User: How can a small helical binder grip a surface where hydrophobic side chains alternate with charged and polar ones? The target is a bacterial protein-tyrosine-phosphatase.

Target sequence: MNILIVCTANINRSYMAERILKGHLKKGGEKHIHVSSAALLDMKGADADPVAAGLLMENGYDGSGHRSSFLTDRQIDQADLILVMENSQKRLVLDRFPKADGRVRLLKSYSENYSDADPDIQDPYRMSIYHYRVCFSEIYLSVQGLLESLSKRGQR

Starting binder: MSANQEIIELILYVLKNFTKEEKEEFIEELDEFDEESGGEPIDDEDLLQLIQKFLSKVKKRRKKKKQ

Predicted structure:
Amino acid sequence: MNILIVCTANINRSYMAERILKGHLKKGGEKHIHVSSAALLDMKGADADPVAAGLLMENGYDGSGHRSSFLTDRQIDQADLILVMENSQKRLVLDRFPKADGRVRLLKSYSENYSDADPDIQDPYRMSIYHYRVCFSEIYLSVQGLLESLSKRGQR
Amino acid sequence: MSANQEIIELILYVLKNFTKEEKEEFIEELDEFDEESGGEPIDDEDLLQLIQKFLSKVKKRRKKKKQ
Repeated sequence: MNILIVCTANINRSYMAERILKGHLKKGGEKHIHVSSAALLDMKGADADPVAAGLLMENGYDGSGHRSSFLTDRQIDQADLILVMENSQKRLVLDRFPKADGRVRLLKSYSENYSDADPDIQDPYRMSIYHYRVCFSEIYLSVQGLLESLSKRGQR
Repeated sequence: MSANQEIIELILYVLKNFTKEEKEEFIEELDEFDEESGGEPIDDEDLLQLIQKFLSKVKKRRKKKKQ
């Protein structure tokens, strides 16, 4: 199973989500689930935001070796599940890649306390450390809900 | 546990256990605190105190609704 996580620049939100999800899948011995991340904008292989990388490492995740990846047709074709941070990004992905229809989900929709009235994980870029911490926390909760969903599917 | 980990745990608690309106209020108070700092670095101790004050306010509000 291939999970593709997408945000605007792939230096904060999708990067953090990928690393949190990979960490838990590795710990759980889930070798059949592959996770990657990509950007809606071509950041020309930019490094992760150092604040986001710091938050990952302080919370026991691997923050190293990330480069932003520009979203391609091949990545869309290979993905079984495509996760986005915002409704606007869902619309952008579907406008650019209509073939992704039915495979694009909001990452936040996996959170136990998800509400359609509050569907987005906001970009913390260039904001205070508390915005990064809120973003990290929202992603963490969403990934925990996703992991529970994947576990139930695999057990059946 | 570091101050960062403590802050993350409190934020997780709010996100899991609060109503939509309470979560919106939480974010608004953090934004106001950030704006009032005037670009100065936010001290983790002050942020912890802000979050704990907010939690206490919600707890008192919920007790009054039970009356």

Advisor: It has to cover the greasy patches while leaving polar groups with partners or access to water. All structures and outcomes here are computed, and none is measured.

At the start, the binder's first helix lays Ile8, Ile11, Leu12 and Leu15 along a target helix, from Arg133 to Leu141. Its second helix meets target Tyr130, His131 and Val134, and its third reaches target Arg133. Each variant is compared with the working design, meaning the best one so far.

User: What does methionine in place of Ile11 do?

Advisor: It is predicted to impair binding. Ile11 sits against target Arg133, Val134 and Ser137, whereas the methionine variant cannot be placed reliably. A compact, branched side chain may fit here better than a long, flexible one.

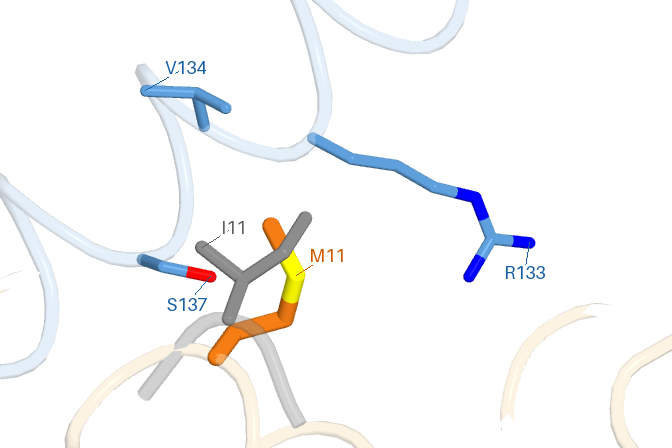
Methionine in place of Ile11 beside target Arg133, Val134 and Ser137, with the old side chain gray, the new one orange and target residues blue. Throughout, dashed lines are the polar contacts of just the one model drawn; some don't hold up in repeat predictions, and the text doesn't count them.

User: What about valine in place of Ile7, arginine in place of Lys23 and glutamine in place of Leu30?

Advisor: Together they are predicted to impair binding. Originally, Ile7 touches target Arg133, Lys23 has no steady partner, and Leu30 meets target Tyr130 through packing and a backbone hydrogen bond. The new contacts are uncertain, and no single mutation can be blamed.

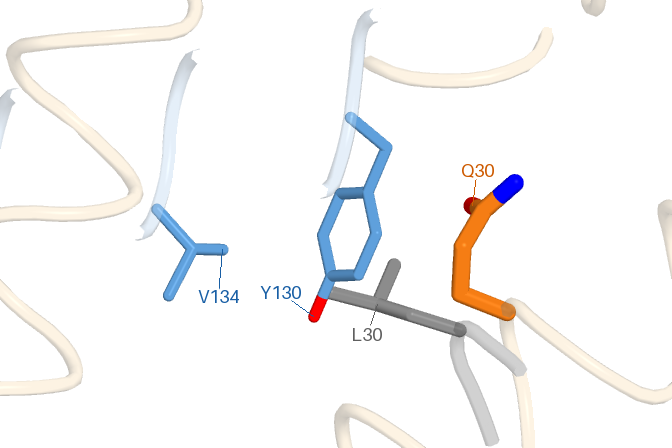
Glutamine in place of Leu30, with target Tyr130 and Val134.

User: And tyrosine in place of both Asn4 and Lys23, with proline in place of Asp34?

Advisor: This set is predicted to impair binding greatly. Asn4 hydrogen-bonds to target Glu58 and Arg133, and Asp34 rests on target Tyr130, but the variant has no dependable arrangement. Proline might disturb the second helix, though its effect is not isolated.

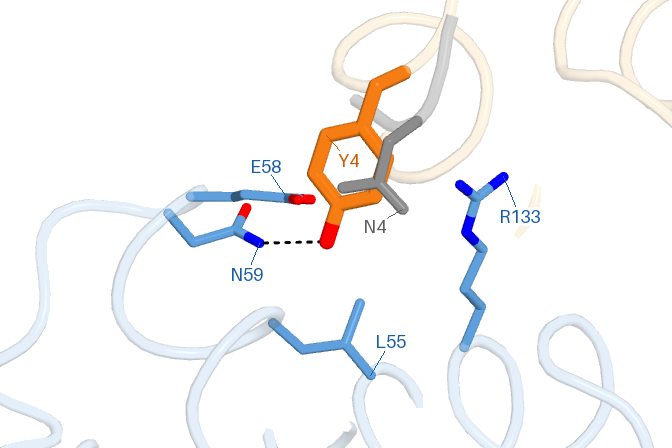
Tyrosine in place of Asn4, with target Leu55, Glu58, Asn59 and Arg133.

User: How does leucine in place of Asp44 fare?

Advisor: Predicted binding is severely impaired. Asp44, on the third helix, forms a salt bridge with target Arg133. How the variant would sit is unclear, but leucine cannot pair with a charge, which suggests that the bridge matters.

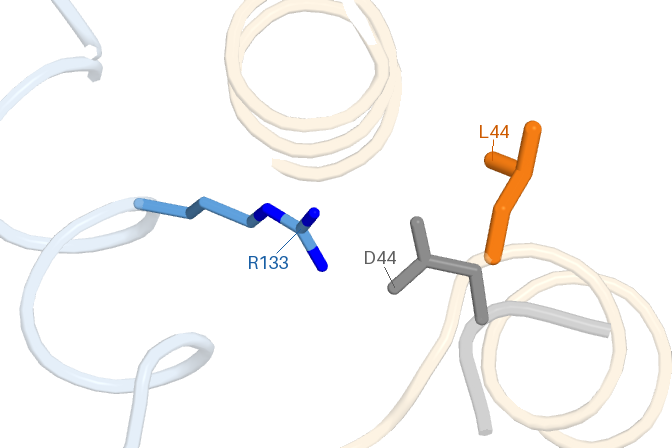
Leucine in place of Asp44, overlaid on the earlier design's pose, with target Arg133.

User: What happens with phenylalanine in place of Ile8?

Advisor: It is predicted to improve binding, and it enters the working design. Isoleucine contacts target Arg133 and Phe136, while the ring covers target Phe136, Ser137 and Tyr140. Reaching both aromatic residues plausibly outweighs the losses elsewhere, which include the packing of binder Ile7 and Ile11 against target Arg133.

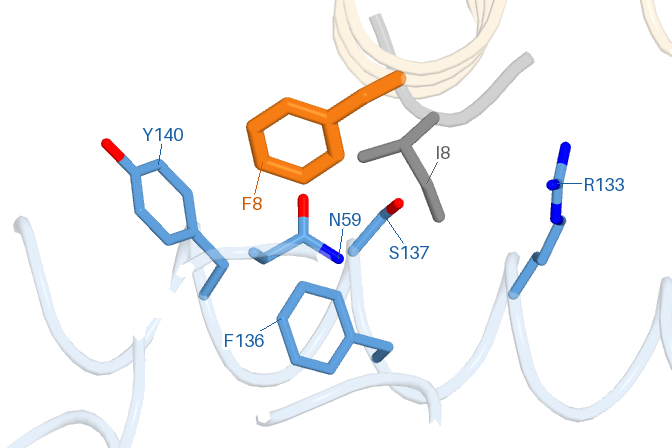
Phenylalanine in place of Ile8, with target Arg133, Phe136, Ser137 and Tyr140.

User: And phenylalanine in place of Leu15, with arginine in place of Asp44?

Advisor: The pair is predicted to impair binding sharply. Leu15 lies against target Ser137, Glu138 and Leu141, and Asp44 pairs with target Arg133. With no trustworthy geometry for the variant, crowding by the ring and repulsion between arginines are both possible causes.

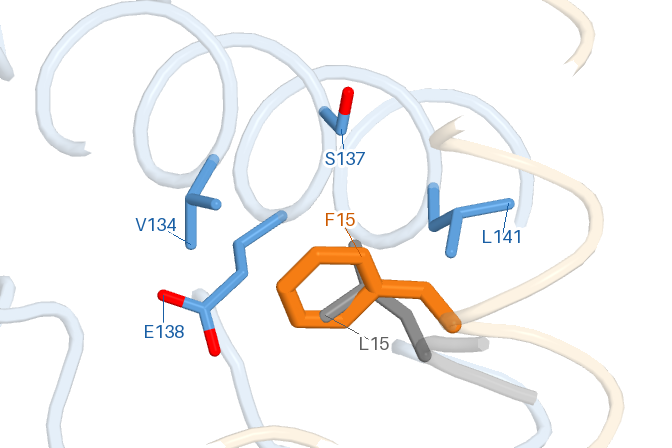
Phenylalanine in place of Leu15, with target Val134, Ser137, Glu138 and Leu141.

User: What about isoleucine in place of Leu30 and phenylalanine in place of Leu47?

Advisor: Binding is predicted to improve, and both are carried forward. Each leucine touches target Tyr130. The replacements keep that contact, with Ile30 adding target His131 and Phe47, on the third helix, adding target Arg133. Binder Asp34 also trades target Tyr130 for a hydrogen bond to target Ser128. Broader coverage may explain the gain, but the credit cannot be divided.

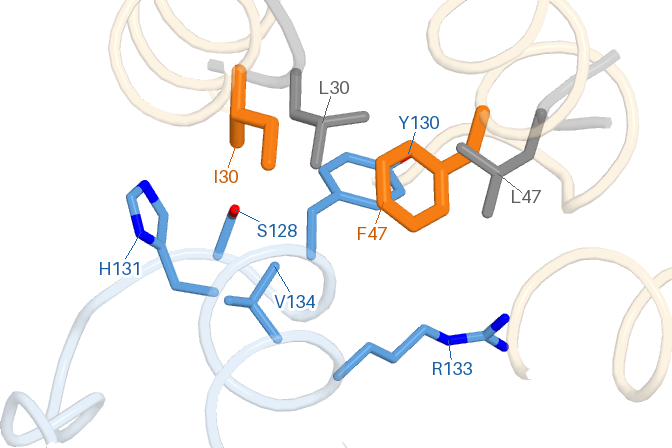
Isoleucine in place of Leu30 and phenylalanine in place of Leu47, with target Ser128, Tyr130, His131 and Arg133.

User: What does valine in place of Ile7 do alone?

Advisor: Predicted binding is essentially unchanged, so Ile7 stays. Either side chain only grazes target Arg133, and new contacts between binder Asn4 and target Glu58 bring no evident benefit.

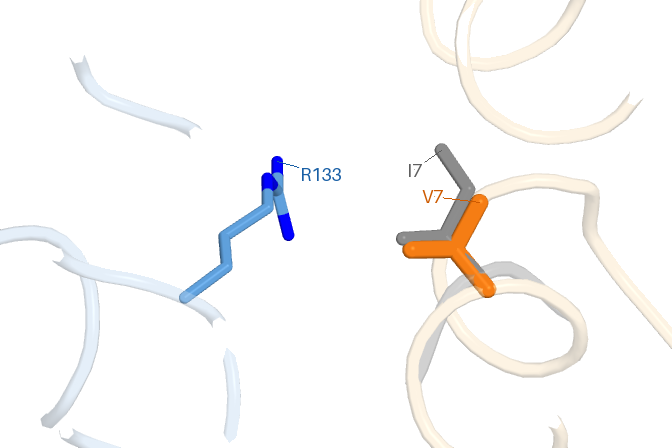
Valine in place of Ile7, with target Arg133.

User: And alanine in place of Ile7, with tyrosine in place of Leu12?

Advisor: That variant is predicted to impair binding greatly. Alanine gives up the faint contact with target Arg133. Tyrosine keeps leucine's contacts with target Ser137 and Tyr140 and adds target Leu141. These changes do not explain so large a loss.

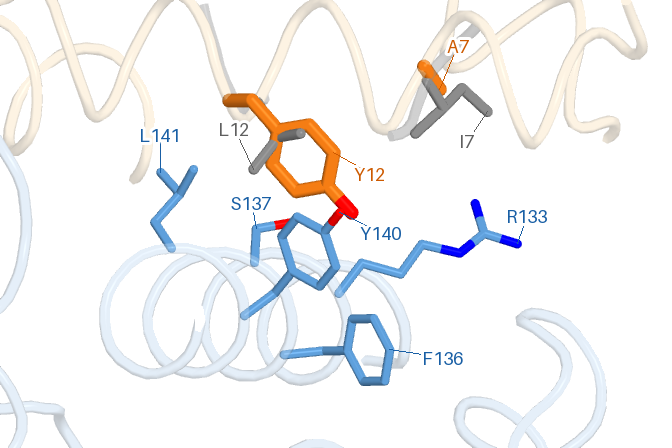
Tyrosine in place of Leu12 and alanine in place of Ile7, with target Arg133, Ser137, Tyr140 and Leu141.

User: What about tyrosine in place of Leu12 by itself?

Advisor: It is enough to impair predicted binding severely. Packing shifts from target Ser137 and Tyr140 to target Tyr140 and Leu141, and binder Lys16 gains a salt bridge with target Glu112. Both tyrosine variants suggest that a bulky, polar-tipped ring suits this spot poorly.

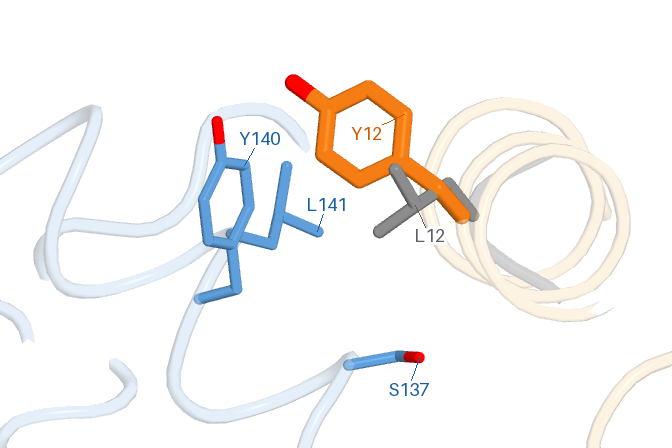
Tyrosine in place of Leu12, with target Ser137, Tyr140 and Leu141.

User: How about leucine in place of both Phe8 and Asn17, with methionine in place of Ile42?

Advisor: A large impairment of binding is predicted. Leu8 retains target Phe136 and Ser137 but misses Tyr140. Binder position 17 still brushes target Asn113, and loop position 42 still holds target Tyr130. Losing the ring is a plausible cause, given its earlier benefit, although the other mutations may contribute.

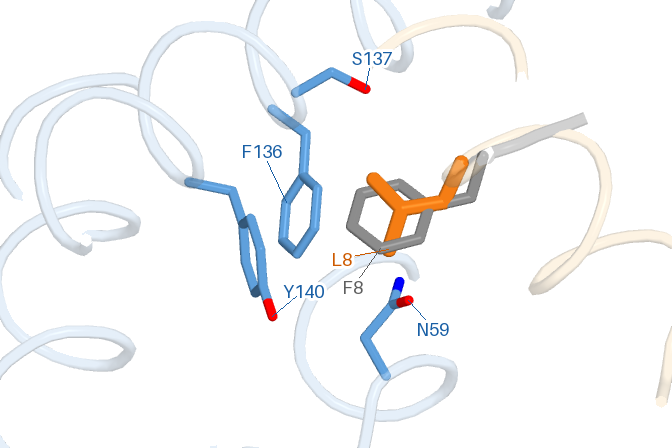
Leucine in place of Phe8, with target Phe136, Ser137 and Tyr140.

User: And methionine in place of Phe47?

Advisor: This mutation is predicted to impair binding. Methionine keeps target Tyr130 but loses target Arg133, and binder Ile30 slips off target His131. A flat, rigid ring may support this region better than a flexible chain.

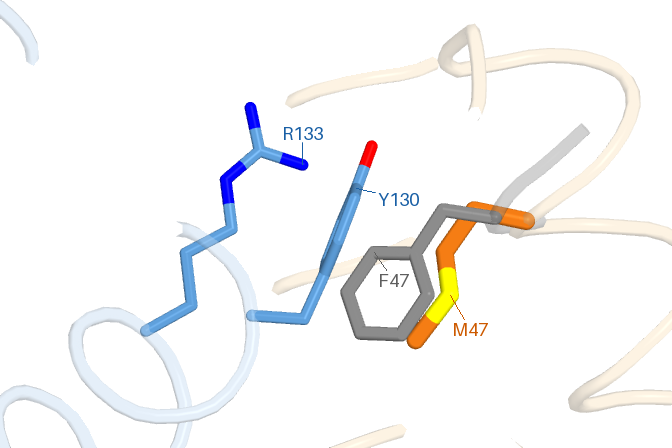
Methionine in place of Phe47, with target Tyr130 and Arg133.

User: What comes of leucine in place of both Ile7 and Ile42, with arginine in place of Lys20?

Advisor: The combination is predicted to impair binding. Lys20, on the second helix, lies against target Ala117 and Asp118 and hydrogen-bonds to the Ala117 backbone, while arginine keeps only Asp118. Leu7 meets target Arg133 more fully, Leu42 preserves the contacts with target Tyr130, and binder Ile30 loses target His131. The lost hydrogen bond may matter, but is not isolated.

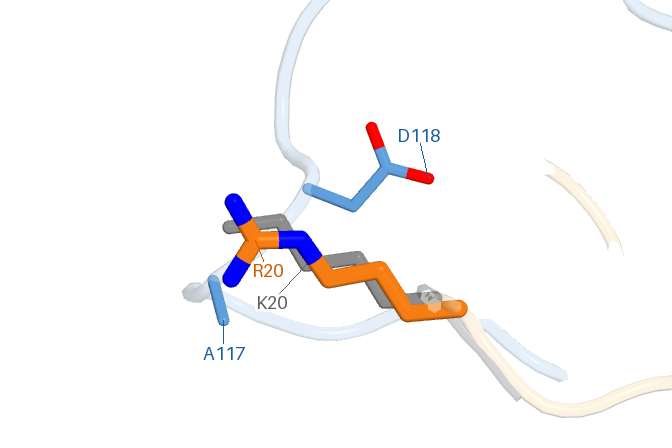
Arginine in place of Lys20, with target Ala117 and Asp118.

User: What does aspartate in place of Ile42 do?

Advisor: It is predicted to improve binding and joins the working design. Ile42 packs against target Tyr130 and makes a backbone hydrogen bond to it, whereas aspartate has no lasting target contact. The contacts do not explain the gain, though the binder's loop may favor a water-facing residue.

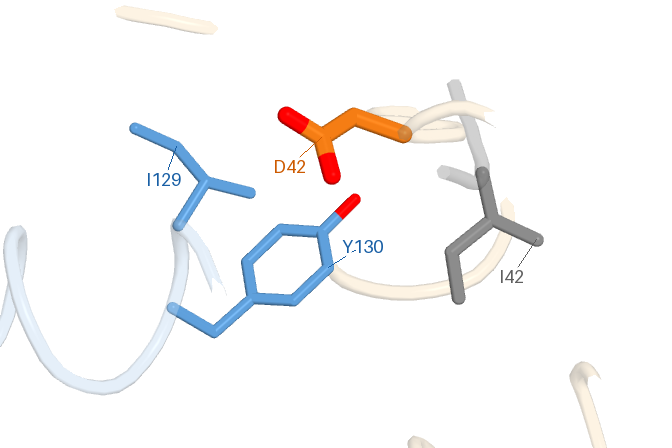
Aspartate in place of Ile42, with target Ile129 and Tyr130.

User: And valine in place of Ile27?

Advisor: It makes little difference to predicted binding, and Ile27 is retained. This second-helix isoleucine rests on target Val134, while valine merely skims target His131. That packing therefore seems to contribute little.

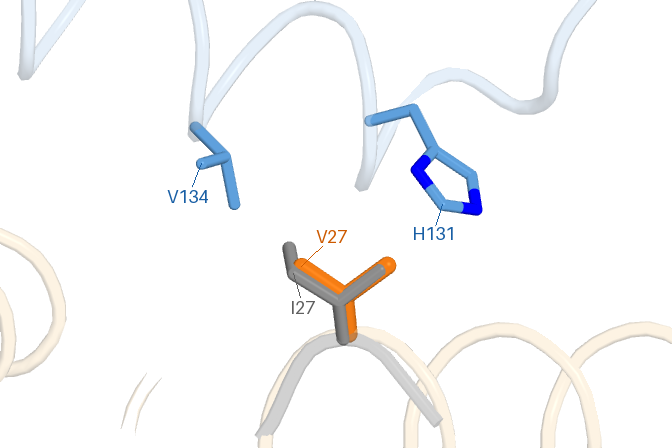
Valine in place of Ile27, with target His131 and Val134.

User: What about tyrosine in place of Lys16, leucine in place of Asp42 and methionine in place of Phe47?

Advisor: These are predicted to impair binding heavily. Tyr16 keeps the backbone hydrogen bond to target Asn113 but exchanges target Leu141 for packing and a hydrogen bond with target Glu112. Leu42 restores the loop's contacts with target Tyr130, Met47 stays on that residue, and binder Ile30 loses target His131. The variant removes both Asp42 and Phe47, each favored earlier, so tyrosine's share is unknown.

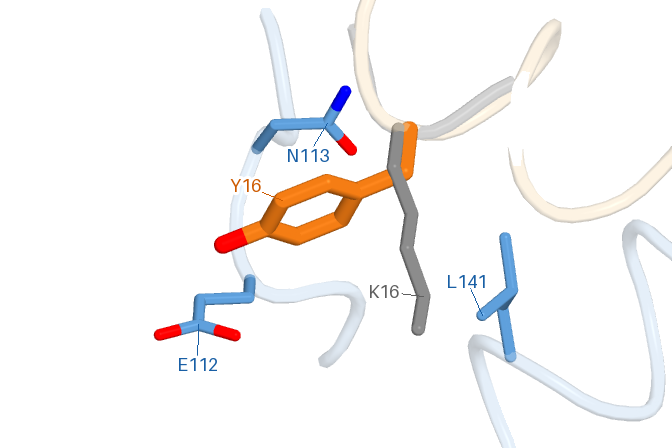
Tyrosine in place of Lys16, with target Glu112, Asn113 and Leu141.

User: And serine in place of Asn4, arginine in place of Ile27 and alanine in place of Lys63?

Advisor: Together they are predicted to improve binding, and all are kept. Arg27 exchanges packing on target Val134 for a salt bridge with target Glu138. Ser4 only brushes target Glu58 and Arg133, to which asparagine hydrogen-bonds, and binder position 63 has no steady contact either way. The new charge pair is an appealing explanation, but no variant isolates it.

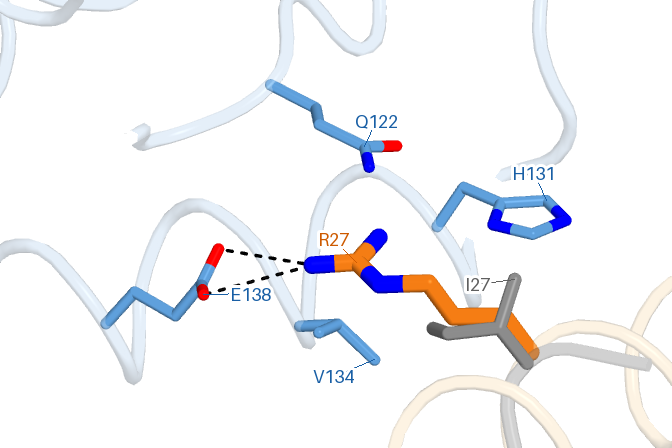
Arginine in place of Ile27, with target Gln122, His131, Val134 and Glu138.

User: How does methionine in place of Ile30 fare?

Advisor: It is predicted to impair binding greatly. Ile30 now touches only target His131, while methionine spreads over target Tyr130, His131 and Val134, and binder Lys20 loses its packing on target Ala117. Wider contact need not mean better fit, and the compact isoleucine may seat the second helix better.

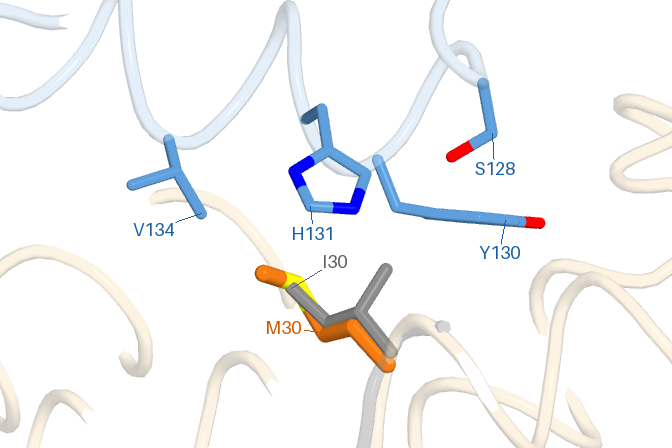
Methionine in place of Ile30, with target Ser128, Tyr130, His131 and Val134.

User: Which design comes out best overall?

Advisor: It is the one carrying Ser4, Phe8, Arg27, Ile30, Asp42, Phe47 and Ala63. Its predicted binding is far better than that of the starting binder, and its interface is modelled with confidence.

Final binder: MSASQEIFELILYVLKNFTKEEKEEFREEIDEFDEESGGEPDDDEDFLQLIQKFLSKVKKRRAKKKQ

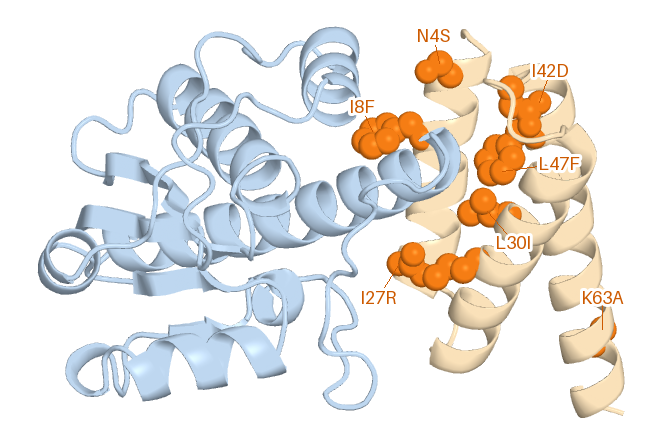
The whole final complex, with the target pale blue, the binder pale orange and side chains that differ from the start as orange spheres.

User: So what does this target want from a binder?

Advisor: The predictions favor a closely fitted hydrophobic face on the binder's first helix. That means an aromatic ring at position 8 against target Phe136 and Tyr140, with branched aliphatic residues at 11, 12 and 15 around target Ser137. In a second patch, binder Ile30 meets target His131, while the rings of binder Phe33 and Phe47 lie against target Tyr130.

Around these patches, the favored design pairs charges: binder Asp44 with target Arg133, binder Arg27 with target Glu138, and binder Lys23 with target Asp118. Only the first pair has support from a single mutation. Binder Lys20 adds a hydrogen bond to the target backbone at Ala117, and loop position 42 does better with aspartate than isoleucine, even without a target partner.

In the binder, the predictions argue against removing the acid at 44, putting tyrosine at 12, or using methionine at 11, 30 or 47. They favor side chains matched in shape and charge over those that simply touch more of the target.